Q: The target is a DUF6894 domain-containing protein from Neorhizobium, possibly just one domain of it, and the binder is a 94-residue minibinder.

Target sequence: MQRFFFHINFTGKFITALEGVEFADLDAARNSALRAIRELAADSLAARAKFTLRSARICSEKGEVLAEIFVPEAIREMIPVDLL

Starting binder: MFEENLSPEERRIVERLEELVREMMSPEDARYFRQYMRSDEFRRFLARMVENGKANDEEALREFVEEIRRAIREARRFRRYISGRRRRRRRRRA

Predicted complex (target, then binder):
Amino acid sequence: MQRFFFHINFTGKFITALEGVEFADLDAARNSALRAIRELAADSLAARAKFTLRSARICSEKGEVLAEIFVPEAIREMIPVDLL
Amino acid sequence: MFEENLSPEERRIVERLEELVREMMSPEDARYFRQYMRSDEFRRFLARMVENGKANDEEALREFVEEIRRAIREARRFRRYISGRRRRRRRRRA
């Protein structure tokens, strides 16, 4: 289990996490971030609210940037390609 | 909060923002705002407010606090989604 910090990059605003979250590895953390982005997007659609999230930045406890998940990447998987 | 190298006008903005944060945010959200106030983005915001003659612009300060508050609440919602089975676990046993 590793601890990852998920910082959120909004249009013009970067909000850092105060606490980390434990996952087995980086792939698990990345997949969780993808799903969380989709949930936020769905919430914004349901509320008819503006969606300003740009990416989730995954950092180690030391502050090293391990990955960054951008919204277009996450949203692409929300649209079944076989339906396009 | 109050850091070395802040101009008098910048310090006044910070003091007013801290008052607005106490008025407009929960204690939990305020912890995130205080962390944000340590960022380079915030330092640039302070300089820009002074440069544009907006150090005493109460409405601009409130708009900024509200804008950051919304970003914080979205970031905390994101964290709830990644921190476990938060999505629909509440009624697995209902």

Where do they meet?

A: The binder's fourth helix lies across target strand residues F6, I8, F10 and I15 and a target helix bearing A33, A36 and L40. Its second and third helices reach target L18 and F14, respectively. All structures and outcomes here are computed, and none reflects a measured affinity.

Q: Taking the starting binder as the current lead, explain what Q35W with A75G does to binding.

A: It greatly impairs predicted binding. W35 rests on target L18 as Q35 does. But binder A75 nestles against target I8, F10 and I15, whereas glycine only grazes I8 and F10. Binder R79 also loses its salt bridge and backbone hydrogen bond to the target. The missing methyl group may matter, as may glycine's tendency to loosen helices.

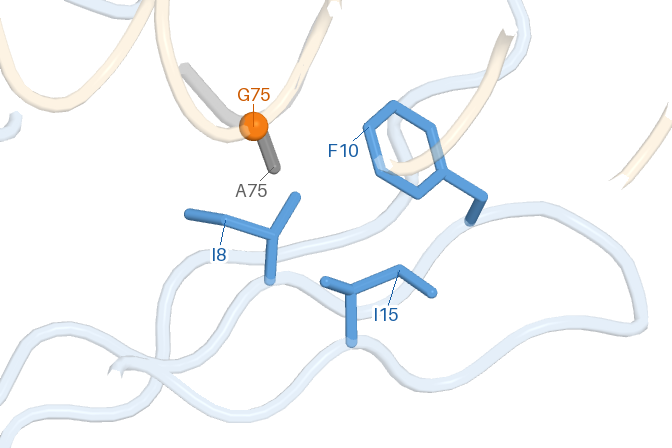
A75G beside target I8, F10 and I15, with the old side chain gray, the new orange and target residues blue. The close-ups each come from a single predicted structure, whose polar contacts are dashed; only those that persist from model to model count as bonds in the text.

Q: Do F78S and R87I do anything to binding at all?

A: Yes, they sharply weaken it in the prediction, leaving no reliable pose. Binder F78 fills a hydrophobic pocket of target F6, I8, A33, A36, L40 and A56, which small, polar serine probably cannot do. Binder R87 has no lasting target contact to lose.

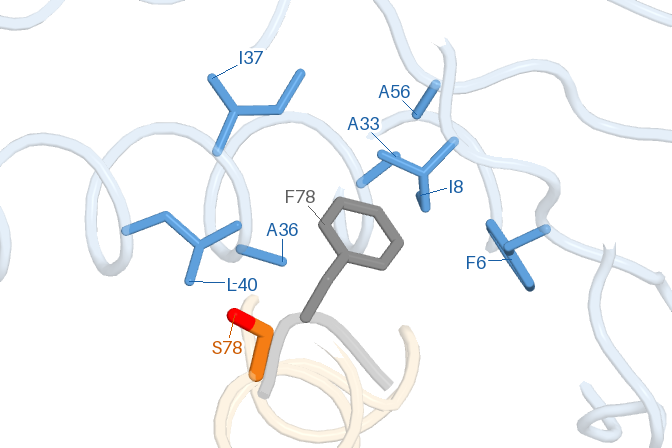
F78S, overlaid on the lead's pose, with target F6, I8, A36 and L40.

Q: True or false: L61I with I82A makes a weaker binder.

A: False, it is predicted to be stronger, and this mutant becomes the current lead. Binder position 61 makes no consistent target contact either way. I82 touches target F6, V21 and S32; A82 keeps F6 and hydrogen-bonds to S32 through its backbone. Binder Y36, F78 and R79 gain target I15, I37 and V21, respectively. Alanine may let the helix settle closer, though neither substitution is tested alone.

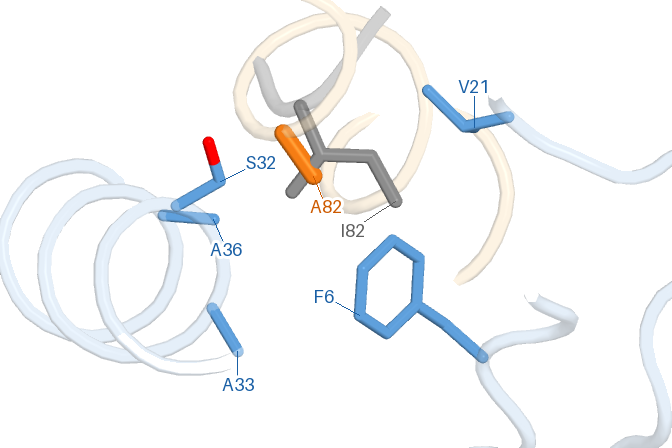
I82A with target F6, V21 and S32.

Q: Describe the binding consequence of A75V with R77Q.

A: None, as predicted, so the lead stays. V75 keeps alanine's contacts with target I8, F10 and I15, and Q77 leans on target L40 as arginine does. Binder I72 and S83 lose contacts, but a somewhat larger nonpolar group seems tolerable at 75.

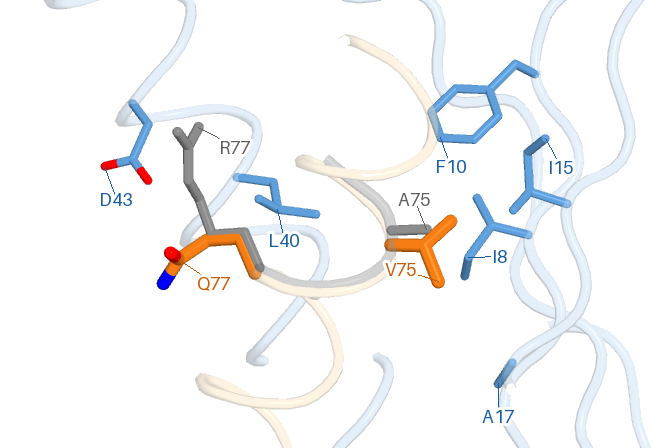
A75V and R77Q with target I8, F10, I15 and L40.

Q: How's binding affected by Y36E with A75D?

A: Very negatively, in the prediction, with no dependable pose. In the lead, binder Y36 and A75 both touch target I15. Both become acids, and burying a charge at 75 among nonpolar side chains is probably costly.

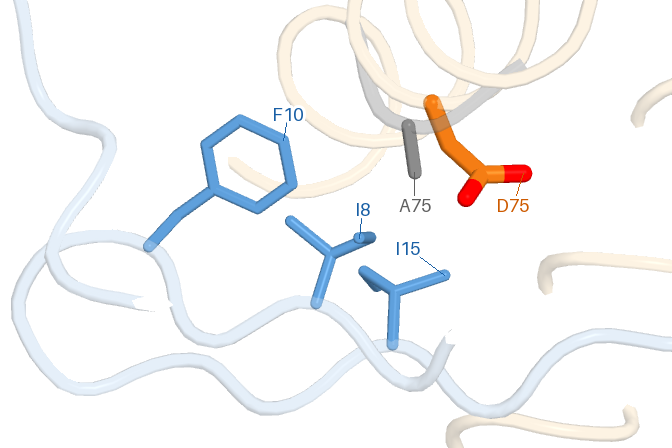
A75D with target I8, F10 and I15.

Q: Explain what A71W with F78W does to binding.

A: It severely impairs modelled binding, and the binder's placement becomes uncertain. Binder A71 sits against target F10 and I15, while F78 occupies its pocket. Tryptophan could be too bulky at either spot.

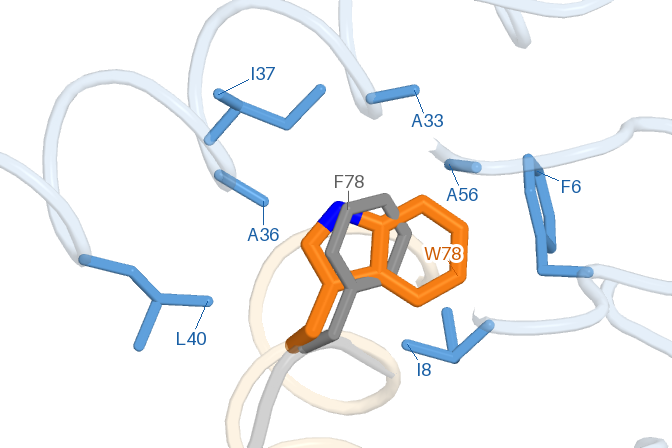
F78W with target F6, I8, A36 and L40.

Q: Do F78M and Y81M affect binding at all?

A: Yes, they are predicted to weaken it greatly, and no convincing pose emerges. Besides the pocket ring, the binder gives up Y81, which covers target A36, E39 and L40 and hydrogen-bonds to D43. Methionine is hydrophobic but offers neither a flat face nor a hydroxyl.

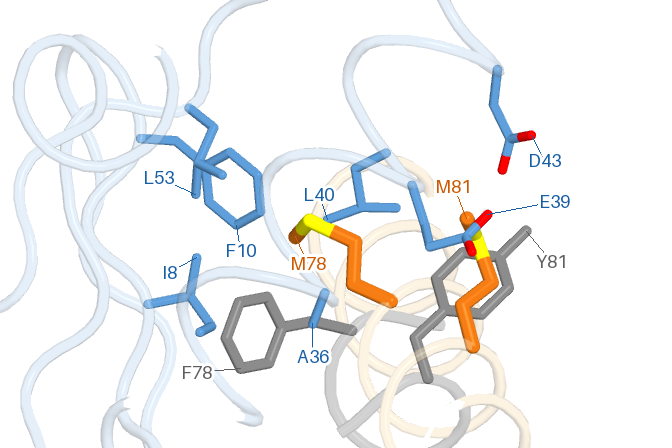
F78M and Y81M, overlaid on the lead's pose, with target I8, A36, L40 and D43.

Q: True or false: Y36I with S83Y makes a weaker binder.

A: True, far weaker by prediction, and without a trustworthy pose. In the lead, binder Y36 touches target I15 and S83 touches target V21. Those modest contacts don't readily explain so large a drop.

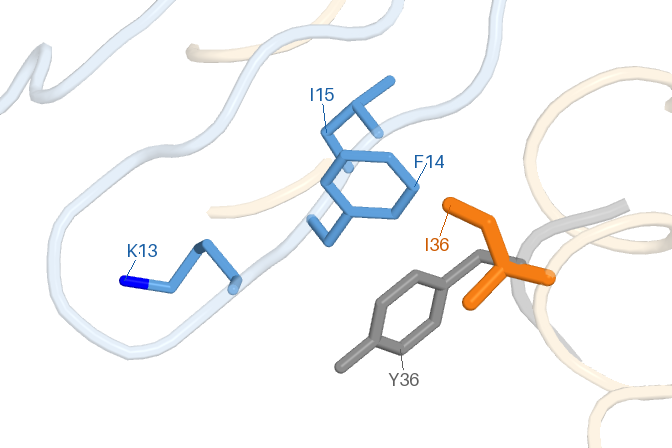
Y36I, overlaid on the lead's pose, with target K13, F14 and I15.

Q: What is the consequence of E41Q with A75E?

A: Decline, as computed. Q41 keeps the hydrogen bond to target F14's backbone but lets go of K13. E75 retains target I8 and I15 and trades F10 for A17. Binder R77 gains a salt bridge to target D43 and Y32 a hydrogen bond to L18's backbone, but these may not offset a charge in a hydrophobic patch.

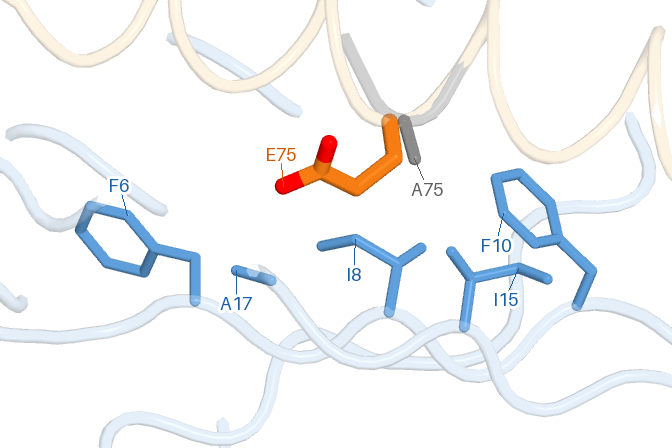
A75E with target I8, F10, I15 and A17.

Q: How's binding affected by R77Q with F78Y?

A: Very negatively, with no reliable pose predicted. R77Q, beside target L40, is tolerated alongside A75V, so suspicion falls on F78Y. The nonpolar pocket may have neither room nor a partner for its hydroxyl.

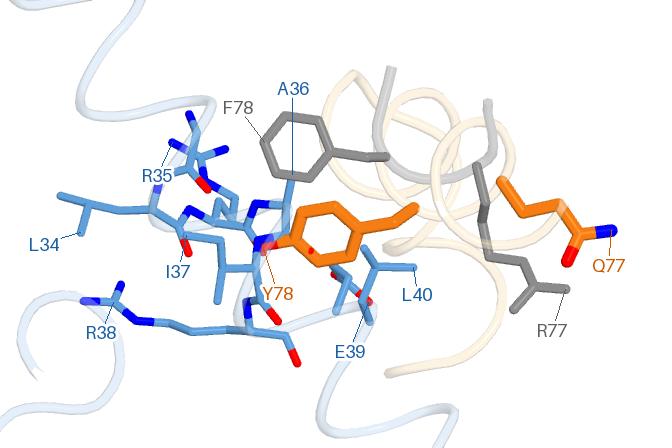
F78Y and R77Q, overlaid on the lead's pose, with target A33, A36, I37 and L40.

Q: Explain what I68M with R79K does to binding.

A: It leaves predicted binding about unchanged, and the lead stands. M68 contacts target K13 as isoleucine does. K79 preserves the salt bridge to target E19 and contact with V21, but drops arginine's hydrogen bonds to the E19 and G20 backbone, which thus appear dispensable.

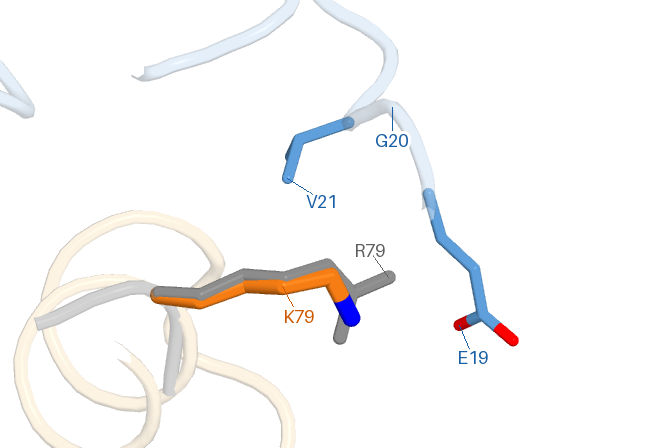
R79K with target E19, G20 and V21.

Q: Do R31Y and E74D do anything to binding?

A: Yes, they weaken modelled binding drastically. Binder position 31 still touches target L18, and 74 still touches F10. Binder R79 shifts toward target A17, losing V21 and the E19 salt bridge. The contacts leave the size of the drop unexplained.

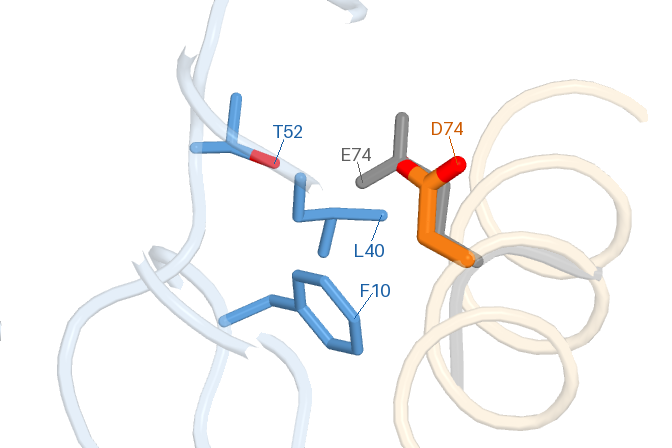
E74D with target F10, L40 and T52.

Q: True or false: E41Y with S83K makes a weaker binder.

A: True, it is expected to be weaker. K83 keeps serine's contact with target V21. Y41 lies along target G12, K13 and F14 but lacks glutamate's hydrogen bond to the F14 backbone, which the extra surface perhaps cannot replace.

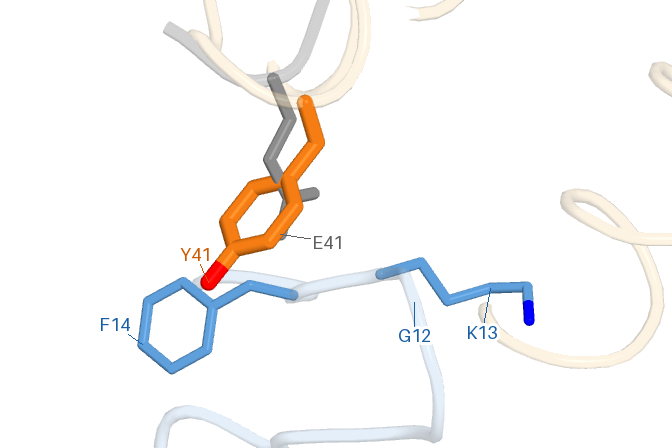
E41Y with target G12, K13 and F14.

Q: Give a verdict on the consequence of R77M with F78Y.

A: Decline, and a steep predicted one, with the pose unresolved. Methionine should suit target L40, which binder R77 touches. Tyrosine at 78 now fares badly with different partners, adding to the suspicion that the pocket rejects a hydroxyl.

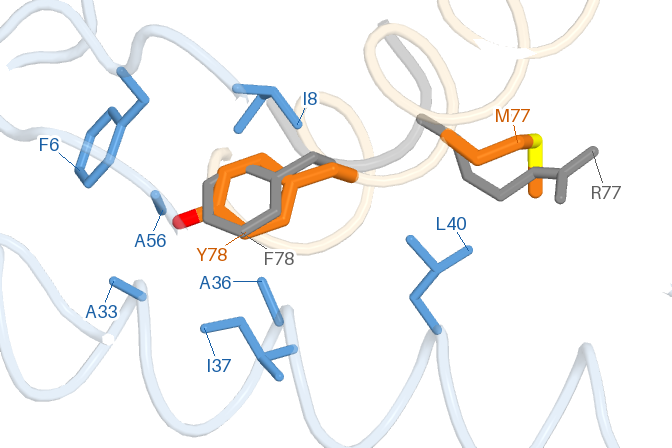
F78Y and R77M with target F6, I8, A36 and L40.

Q: How's binding affected by F78M with R79M?

A: Very negatively, according to the prediction. M78 reaches target I8, A33 and A36 but misses F6, I37, L40 and A56, suggesting a half-filled pocket. M79 touches only target A17, giving up arginine's contacts with E19, G20 and V21.

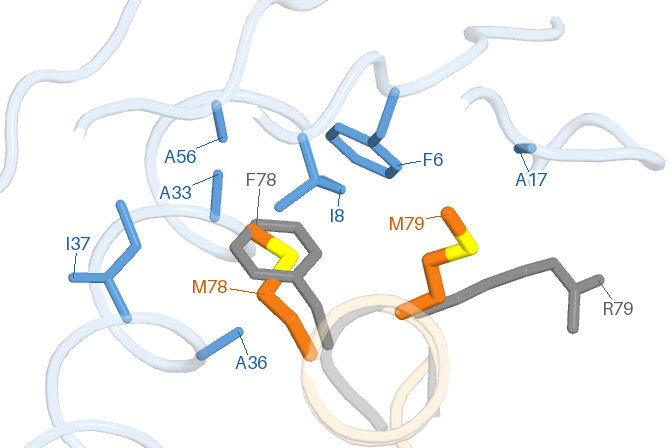
F78M and R79M with target I8, A17, A33 and A36.

Q: Explain what Y81F with A82G does to binding.

A: It strongly impairs predicted binding. Lacking a hydroxyl, F81 loses the hydrogen bond to target D43 and moves off A36 and L40 to lie against R35 and E39. G82 loses target F6 and S32, merely brushing V21, E22 and F23. Either change could unseat this end of the helix.

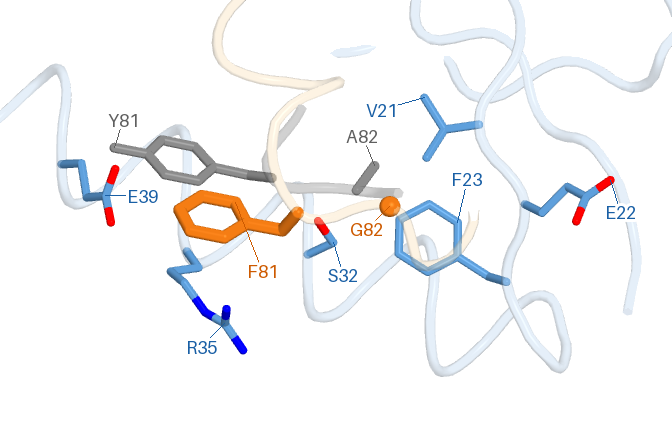
Y81F and A82G, with the old binder overlaid on the new pose, near target V21, S32, R35 and E39.

Q: Do A75S and R77E affect binding at all?

A: Yes, they weaken computed binding greatly, and the binder shifts position. S75 keeps target I8 and I15 but loses F10, while E77 scarcely reaches L40. Serine may be too polar for its patch, and glutamate may be repelled by target D43.

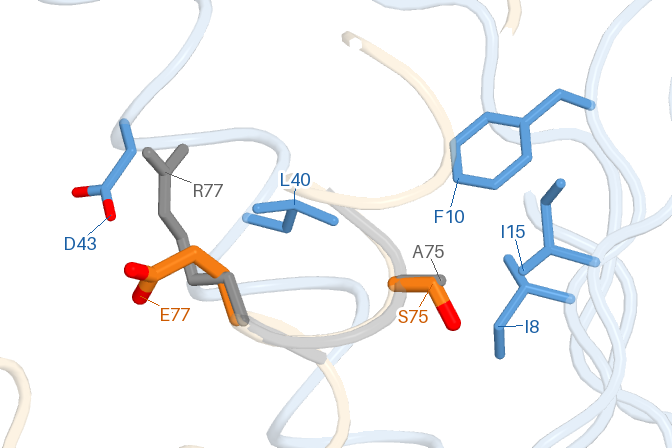
A75S and R77E with target I8, F10, I15, L40 and D43.

Q: True or false: A71N with R79L makes a weaker binder.

A: False; predicted binding barely moves, so the lead is kept. N71 retains alanine's contacts with target F10 and I15. L79 exchanges arginine's salt bridge and hydrogen bonds for nonpolar contact with target F6 and A17, while binder R77 pairs with target D43. The E19 salt bridge appears replaceable.

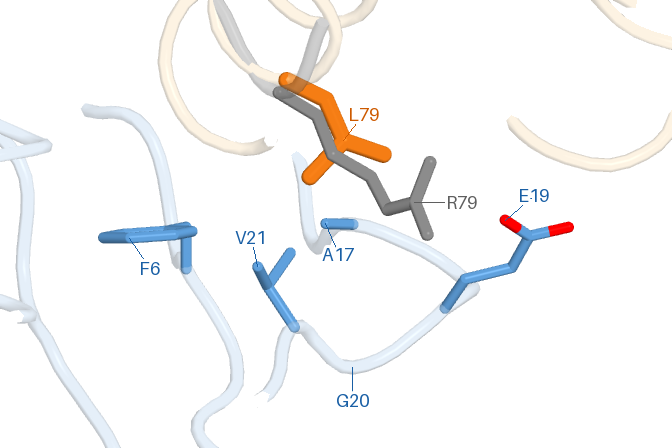
R79L with target F6, A17, E19 and G20.

Q: Describe the consequence of E41Q with A71N.

A: Improvement, as predicted, making this mutant the current lead. Q41 keeps target K13 and the hydrogen bond to F14's backbone, though it no longer packs against F14. N71 still meets target F10 and I15. Binder F64 gains target K13, and I68 gains I15 as Y36 leaves it. The fit may be snugger, but neither substitution can be credited alone.

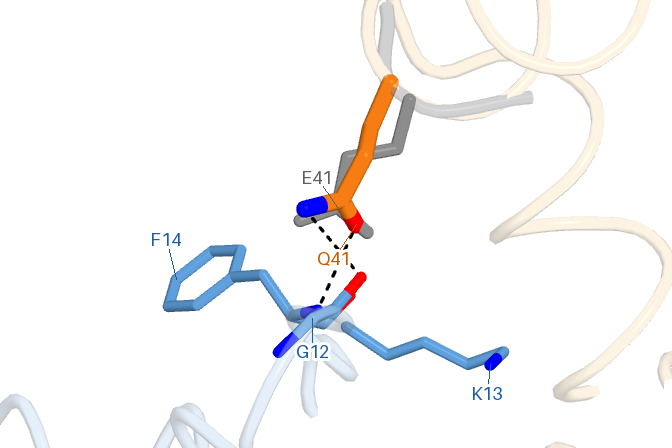
E41Q with target G12, K13 and F14.

Q: Which design is best overall?

A: That one, carrying E41Q, L61I, A71N and I82A. It has a confidently modelled interface and is predicted to bind better than the start.

Final binder: MFEENLSPEERRIVERLEELVREMMSPEDARYFRQYMRSDQFRRFLARMVENGKANDEEAIREFVEEIRRNIREARRFRRYASGRRRRRRRRRA

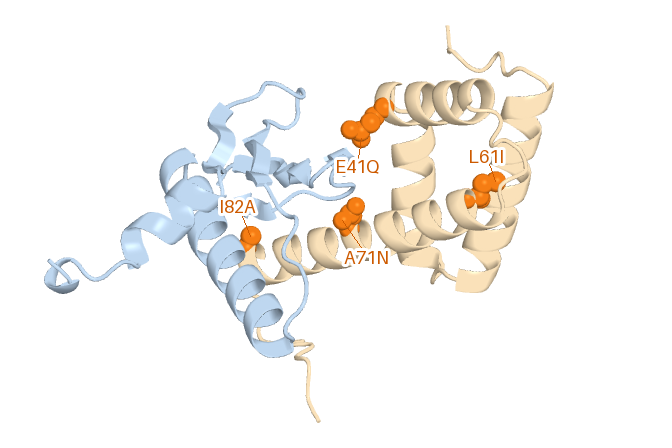
The final complex, with the target pale blue, the binder pale orange and side chains that differ from the start as orange spheres.

Q: What does this target want from a binder?

A: The predictions favor a helix anchored by phenylalanine at binder position 78, in the pocket around target F6, I8, A36 and L40. They favor alanine or valine at 75, against target I8, F10 and I15; tyrosine at 81, bonded to target D43; and alanine at 82. At binder 41, they favor glutamine or glutamate bonding to target F14's backbone. There is more latitude at binder 71, which accepts alanine or asparagine, and at 79, which accepts arginine, lysine or leucine.

The predictions argue against replacing F78 or Y81, against glycine at 75 or 82, against polar or charged groups at 75, and against an acid at 77. Since the substitutions all come in pairs, each preference remains an inference.